# Designing a minibinder for an SH3 domain-containing protein from Candidatus Lokiarchaeota archaeon

Target sequence: MKDKVKVIKSHHSEVLIPFQAEKGEIVSGKERPTQWEGWLYCKNKVGIYGWVPKTYVNPIKDSLEKYQFIRPYNSYEITISKGELVKIKEIESGWAVIENESRKIGWIPLDNLDIDE

Starting binder sequence: QIERKARPGQTYLVPAELGLLGEDEFPPEDEVERLMERFMREHPEEYYAYLEEHGFPEAAERHRRWMAEQ

Predicted starting complex, target first:
């Protein structure tokens, strides 16, 4: 969708230690299926623990709880105000990646966006 | 908002040098949170030094400010 959508609820976050990974990077990860379907809890080489969408990685067949990134990932959550217009870049299990008018990109809860009518 | 839901920005740096978790240890997120909150409370200056050393000086300053407000 190239149409912009309106932010209907402000989101404030200070993500000072983002979980970052490059395409091809291998991390340890664990599924928490009873509470957080669609996300893995992962640990990268730097020692940062954080949440990663399952669609960003493939499991490594012969390695337990190892996953390889198939695209770059940054866990940064964007601070944004109600009433702003944003572009949705993708949607992952209750969250969206958006781009604001200043071309900053980050995660925001899907419920904070007017995407259903 | 649902408390303890997966959040992309909910992260923790646990440096291997601290010996708090082994390289193959992978506890649940809430256990990591409790471990790091206790470490920050008991050894704040050591934790701030690790944050700065690993390239997160703003996180160290934010935590210093938070601790001063308690």

All structures and binding effects here are computed, and would need experiments to confirm them.

## Tyrosine in place of Gly9, tryptophan in place of Gln10, arginine in place of Leu13

Q: How do these mutations in the binder's long loop compare with the starting design, the first parent?

A: The calculation strongly disfavors them and cannot place the candidate reliably. In the parent, Gly9 hydrogen-bonds through its backbone to target Ser75 and Glu77, Gln10 only grazes the surface, and Leu13 rests on target Ile48. Added bulk may crowd this close approach, but no single mutation can be blamed.

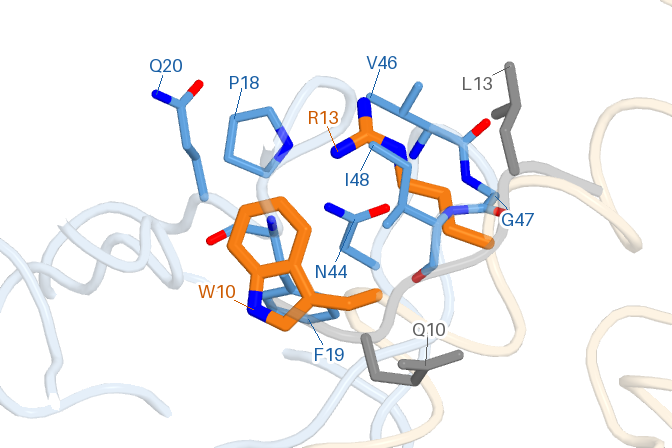
Tryptophan in place of Gln10 and arginine in place of Leu13, overlaid on the parent's pose near target Phe19 and Ile48, with old side chains gray, new ones orange and target residues blue. Throughout, dashed lines are the polar contacts of just the one model drawn; the text follows the consensus of the predictions, so the two can differ.

## Glycine in place of Pro8

Q: What happens when this loop position in the binder has no side chain?

A: The modelled interface deteriorates sharply, leaving no dependable pose. Pro8 nestles against target Trp39, Trp95 and Trp107, and its backbone hydrogen-bonds to target Ser75. Proline stacks well on aromatic rings and stiffens a loop, and glycine probably gives up both advantages.

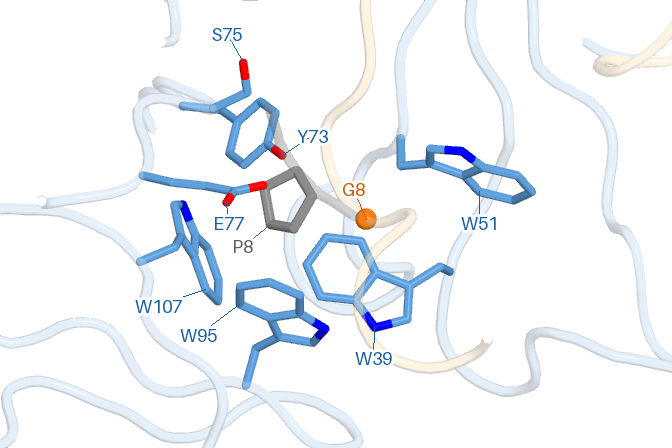
Glycine in place of Pro8, overlaid on the parent's pose beside target Trp39, Trp95 and Trp107.

## Glycine in place of Leu13, methionine in place of Leu51, histidine in place of Glu58

Q: How does a candidate altered in the loop and in the second and third helices fare?

A: It is heavily disfavored, and its position on the target is uncertain. Binder Leu13 and Leu51 cover target Ile48 and Ile17 respectively, while Glu58 just brushes target Leu16. Disturbing that hydrophobic cover could be the cause, though the mutations are not separated.

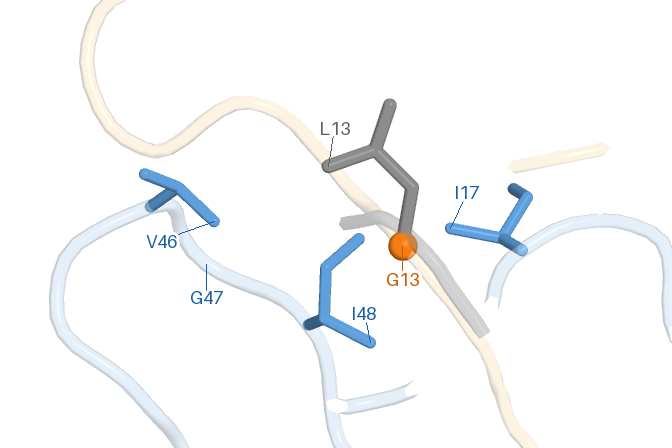
Glycine in place of Leu13, near target Ile17 and Ile48.

## Valine in place of Pro8, isoleucine in place of Thr11, histidine in place of Phe26

Q: What follows from these changes along the binder's loop?

A: The modelled interface deteriorates badly, with no trustworthy pose. Valine lacks the ring that Pro8 sets against the target's tryptophans. Isoleucine lacks the hydroxyl with which Thr11 hydrogen-bonds to the backbone of target Ile17. Histidine is more polar than Phe26, which lies against target Tyr41 and Tyr49. Any of these could contribute.

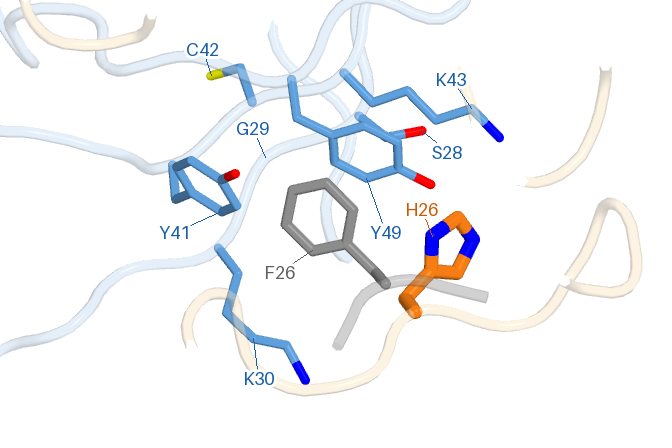
Histidine in place of Phe26, overlaid on the parent's pose near target Tyr41 and Tyr49.

## Tryptophan in place of Val14, glutamate in place of Arg62

Q: What do a larger loop residue and a reversed charge in the binder's third helix do?

A: The calculation plainly disfavors the pair. Trp14 keeps valine's backbone hydrogen bond to target Gly47 and its contact with target Tyr49. Glu62 still touches target Leu16, but the salt bridge to target Glu14 is gone and like charges may now repel. Binder Gly9 also loses its bond to target Ser75.

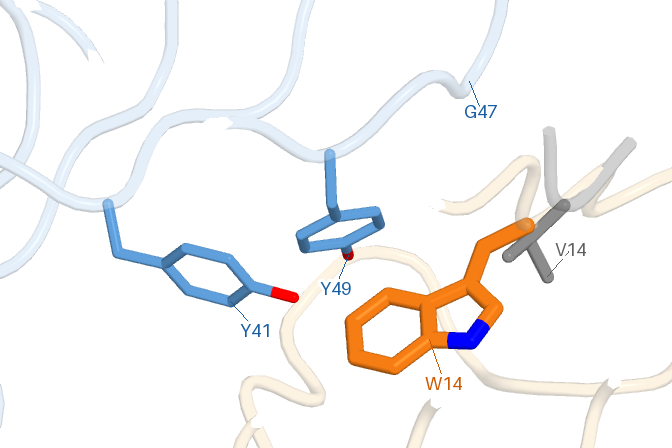
Tryptophan in place of Val14, beside target Tyr41, Gly47 and Tyr49.

## Isoleucine in place of Phe26

Q: How does a branched aliphatic side chain compare with the ring in the binder's loop?

A: The modelled interface improves greatly, and this candidate becomes the parent. Ile26 keeps phenylalanine's contacts with target Ser28, Lys30, Tyr41, Lys43 and Tyr49, gives up Gly29 and Cys42, and adds a backbone hydrogen bond to target Arg32. The smaller hydrophobic group may sit more comfortably on these strands, letting the loop settle.

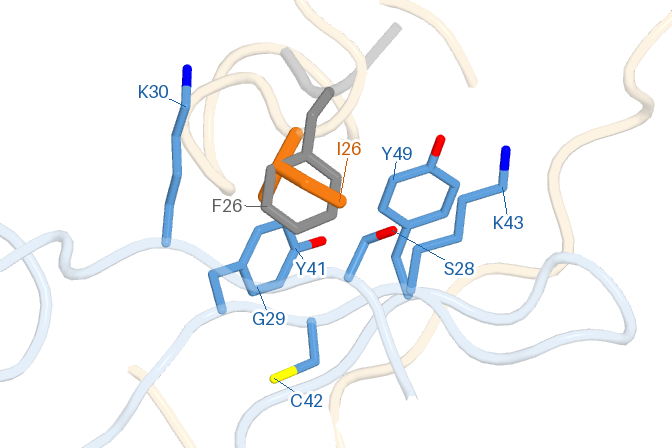
Isoleucine in place of Phe26, among target Lys30, Tyr41, Lys43 and Tyr49.

## Asparagine in place of Pro8

Q: What is the effect of a small polar residue at this point in the binder's loop?

A: It is strongly disfavored, and no convincing pose emerges. In this parent, Pro8 touches target Trp36 as well as Trp39, Trp95 and Trp107. An amide probably replaces neither its nonpolar ring nor its restraint on the backbone.

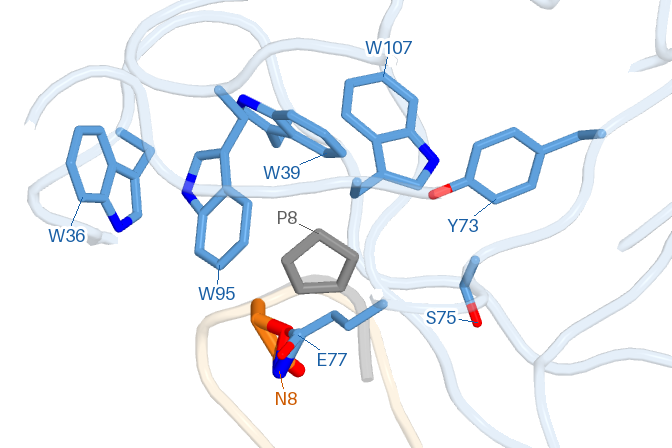
Asparagine in place of Pro8, with target Trp36, Trp39, Trp95 and Trp107.

## Histidine in place of Pro8, methionine in place of Glu29, tryptophan in place of Phe56

Q: How do larger residues at these binder positions fare?

A: The modelled interface deteriorates severely, and the binder's placement is unresolved. In the parent, Glu29 of the first helix lies against target Tyr41 and Trp51, and loop residue Phe56 covers target Ile17 and Ile48. Removing Pro8 from the tryptophan pocket might alone explain the result, so little is learned about the other mutations.

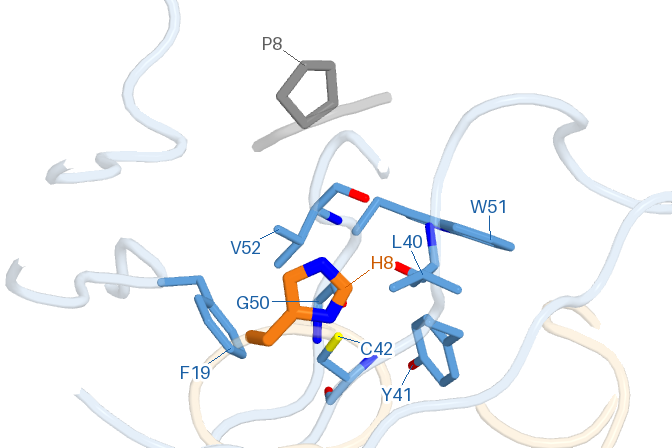
Histidine in place of Pro8, overlaid on the parent's pose with target Phe19, Tyr41 and Trp51.

## Arginine in place of Gln10, phenylalanine in place of His63

Q: What comes of a new charge in the binder's loop and a nonpolar ring in its third helix?

A: The calculation clearly favors this candidate, which is the new parent. Like glutamine, Arg10 only skims target Trp51 and its surroundings, and neither residue at position 63 holds a lasting target contact. Elsewhere, binder Asp24 gains a salt bridge to target Lys66, while hydrogen bonds to target Gln35 disappear. The mutated residues' own contacts do not explain the gain.

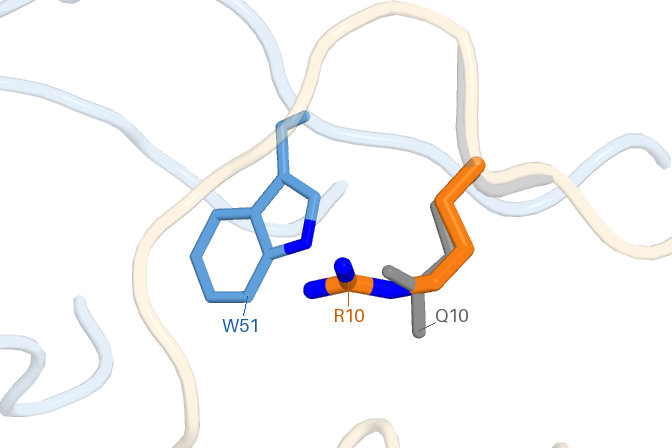
Arginine in place of Gln10, near target Trp51.

## Proline in place of Tyr47

Q: What does proline do within the binder's second helix?

A: The modelled interface deteriorates markedly. Tyr47 has only a glancing contact with target Ile17, and proline has no persistent one. However, binder Ala59 leaves target Leu16, and binder Arg62 loses its salt bridge to target Glu14. Proline cannot donate a helical backbone hydrogen bond, so it may distort the scaffold that positions those residues.

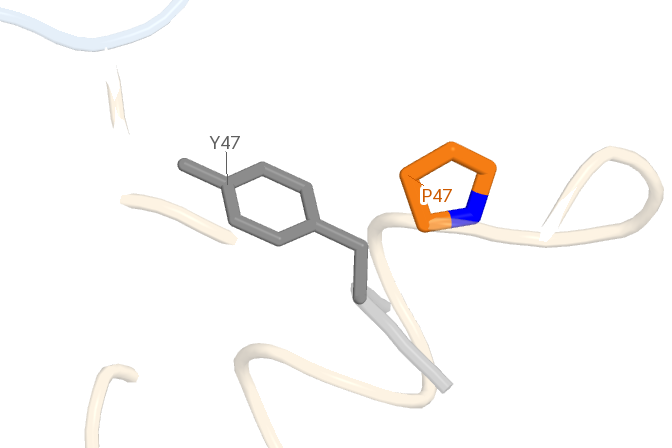
Proline in place of Tyr47, with the parent overlaid on the new pose and no target residue near enough to draw.

## Phenylalanine in place of Ile26

Q: How does the original ring fare in the current parent's loop?

A: It is plainly disfavored. Phe26 reaches target Gly29 and Cys42 and keeps the backbone bond to target Arg32, so that bond is not special to isoleucine. Meanwhile, binder Asp24 loses its salt bridge to target Lys66, and binder Pro28 leaves target Arg32. The ring seems to touch more surface at its neighbors' expense.

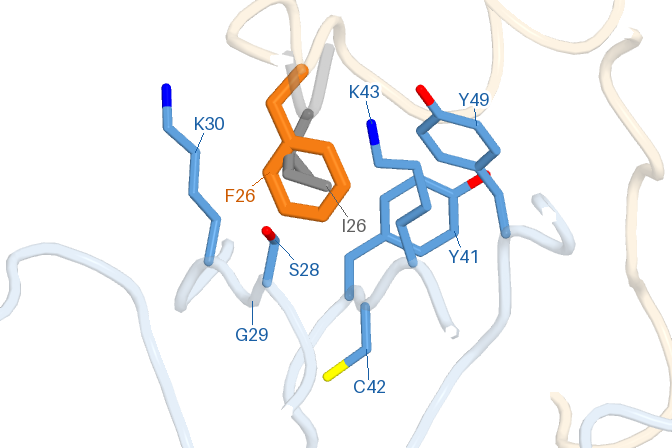
Phenylalanine in place of Ile26, among target Gly29, Tyr41, Cys42 and Tyr49.

## Proline in place of Lys5, glutamine in place of Glu23, serine in place of Val32

Q: What results from these mutations in the binder's loop and first helix?

A: The modelled interface clearly improves, and all three are carried forward. Where Lys5 only grazes target Thr34 and Gln35, Pro5 lies against Gln35 and Trp36, another proline meeting a tryptophan. Gln23 retains the backbone bond to target Lys43. Ser32 trades valine's contact with target Tyr49 for a hydrogen bond to target Tyr41. This candidate alone cannot apportion the credit.

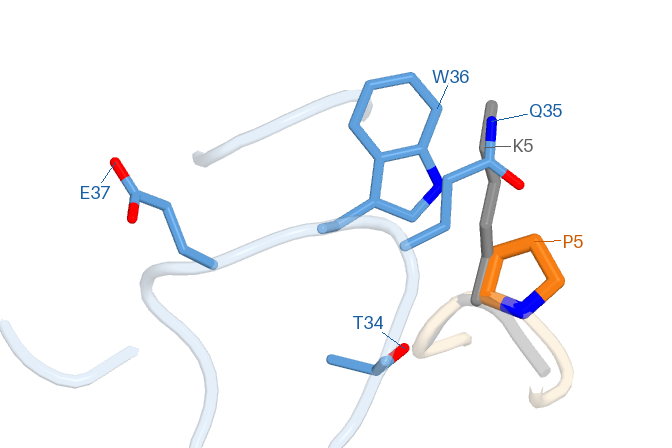
Proline in place of Lys5, beside target Thr34, Gln35 and Trp36.

## Serine in place of Gly9, leucine in place of Asp24, leucine in place of Phe56

Q: How does the calculation treat these changes to the binder's loops?

A: It disfavors them strongly and finds no reliable arrangement. Serine adds a side chain where Gly9 bonds closely to target Ser75 and Glu77. Leucine cannot reproduce Asp24's hydrogen bond to target Ser28 or its salt bridge to target Lys66. Leu56 offers less surface than Phe56, which spans target Ile17, Pro18 and Ile48. Their separate costs are unknown.

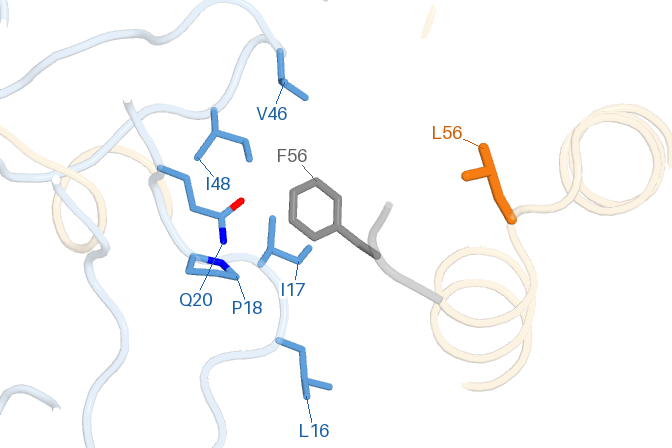
Leucine in place of Phe56, overlaid on the parent's pose near target Ile17, Pro18 and Ile48.

## Glutamate in place of Gln23

Q: What happens when this binder loop position regains its charge?

A: The modelled interface is about as good as before, and the parent stays. Both residues bond to target Lys43 through the backbone, which may make the side chain unimportant. This suggests that the earlier gain comes from Pro5, Ser32 or both.

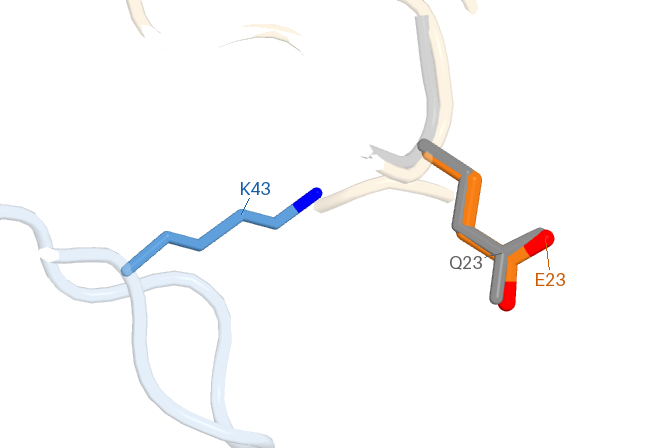
Glutamate in place of Gln23, beside target Lys43.

## Proline in place of Ala6

Q: What does another proline early in the binder's loop do?

A: The calculation is essentially indifferent, so Ala6 remains. Pro6 keeps alanine's contacts with target Trp39 and Trp51 and adds Trp36, but loses the backbone hydrogen bonds to target Thr34 and Trp95. These changes may roughly cancel.

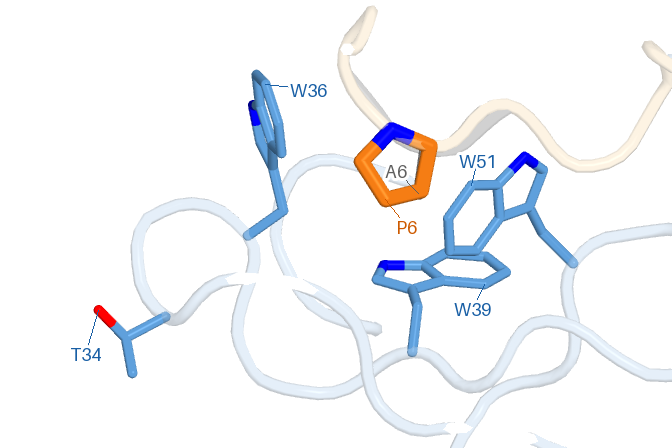
Proline in place of Ala6, with target Thr34, Trp36, Trp39 and Trp51.

## Glutamate in place of Gln23, alanine in place of Glu46

Q: What if the loop charge returns while one leaves the binder's second helix?

A: The modelled interface is largely unchanged, and neither mutation is adopted. Glu23 preserves the backbone bond to target Lys43. Neither glutamate nor alanine at position 46 engages the target consistently, which fits the neutral result.

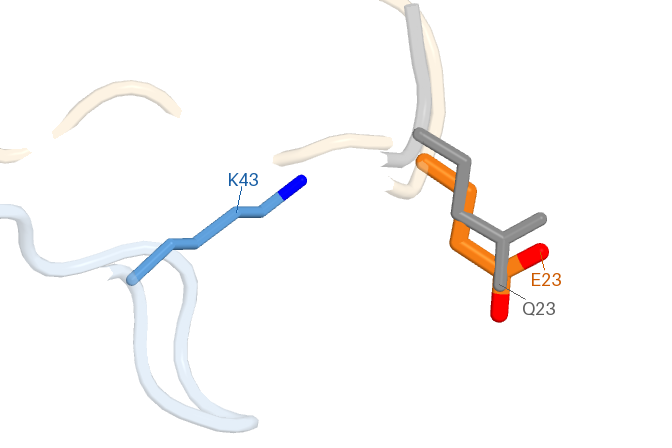
Glutamate in place of Gln23, shown with target Lys43.

## Lysine in place of Arg7

Q: How does a different positive side chain fare in the binder's loop?

A: It is neither favored nor disfavored, and the parent keeps arginine. Both residues lie along target Trp95 and form a salt bridge with target Glu77. A long, positively charged side chain appears to be enough.

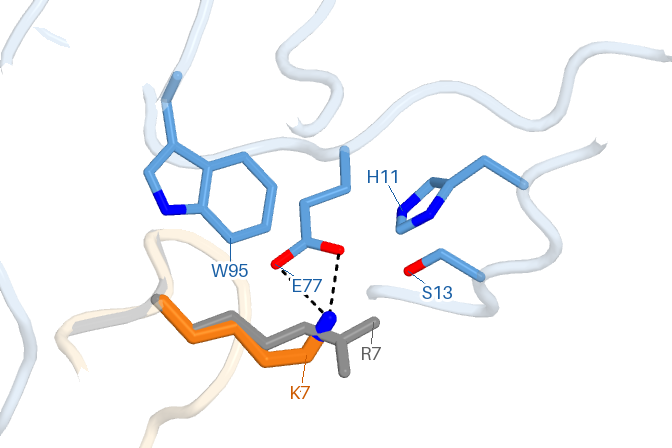
Lysine in place of Arg7, near target Glu77 and Trp95.

## Tyrosine in place of Glu29, tyrosine in place of Ala59

Q: What do tyrosines in the binder's first and third helices do?

A: The modelled interface deteriorates substantially. Tyr29 still meets target Tyr41 and Trp51 but lacks glutamate's hydrogen bond to Trp51. Tyr59 touches target Leu16 and Ile17, just as alanine does. Binder Ala6 also loses hold of target Trp39 and Trp95, so the extra bulk may shift the binder, though either mutation could be responsible.

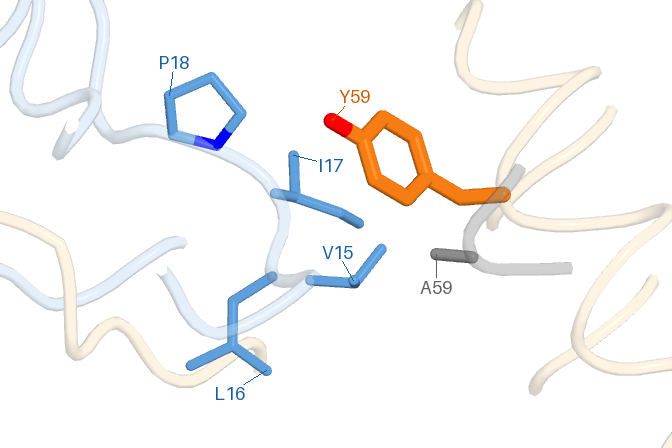
Tyrosine in place of Ala59, beside target Leu16 and Ile17.

## The final design and what the target wants

The best design carries Pro5, Arg10, Gln23, Ile26, Ser32 and Phe63. The calculation favors it greatly over the start and models its interface with confidence.

Final binder sequence: QIERPARPGRTYLVPAELGLLGQDEIPPEDESERLMERFMREHPEEYYAYLEEHGFPEAAERFRRWMAEQ

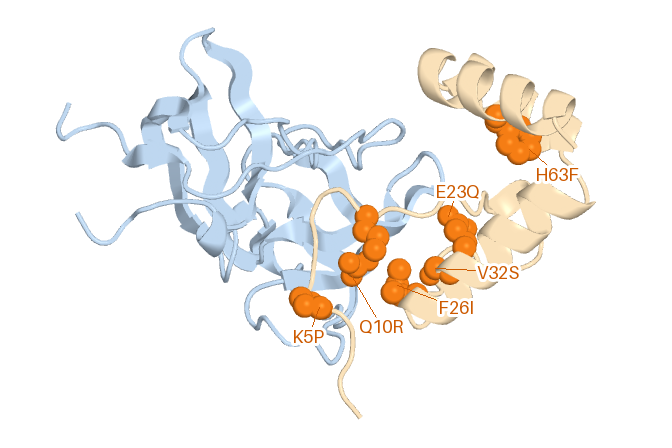
The whole final complex, with the target pale blue, the binder pale orange and side chains that differ from the start as orange spheres.

The predictions favor a binder loop that sets Pro8 among the target's tryptophans and carries arginine or lysine at position 7 for target Glu77. Binder Gly9, Tyr12 and Val14 anchor this loop by backbone hydrogen bonds to target Ser75, Tyr49 and Gly47 respectively. Against target Tyr41 and Tyr49, isoleucine is preferred to phenylalanine at binder position 26.

Evidence from combined mutations is less certain. It supports proline at binder position 5, serine at 32, acidic residues at 24 and 29 for target Lys66 and Trp51, and arginine at 62 for target Glu14. Binder Leu51, Phe56 and Ala59 provide nonpolar cover around target Ile17, while positions 23 and 46 appear tolerant.

The predictions argue against replacing binder Pro8, putting proline at position 47 in the second helix and, more tentatively, enlarging Gly9, Val14 or Ala59.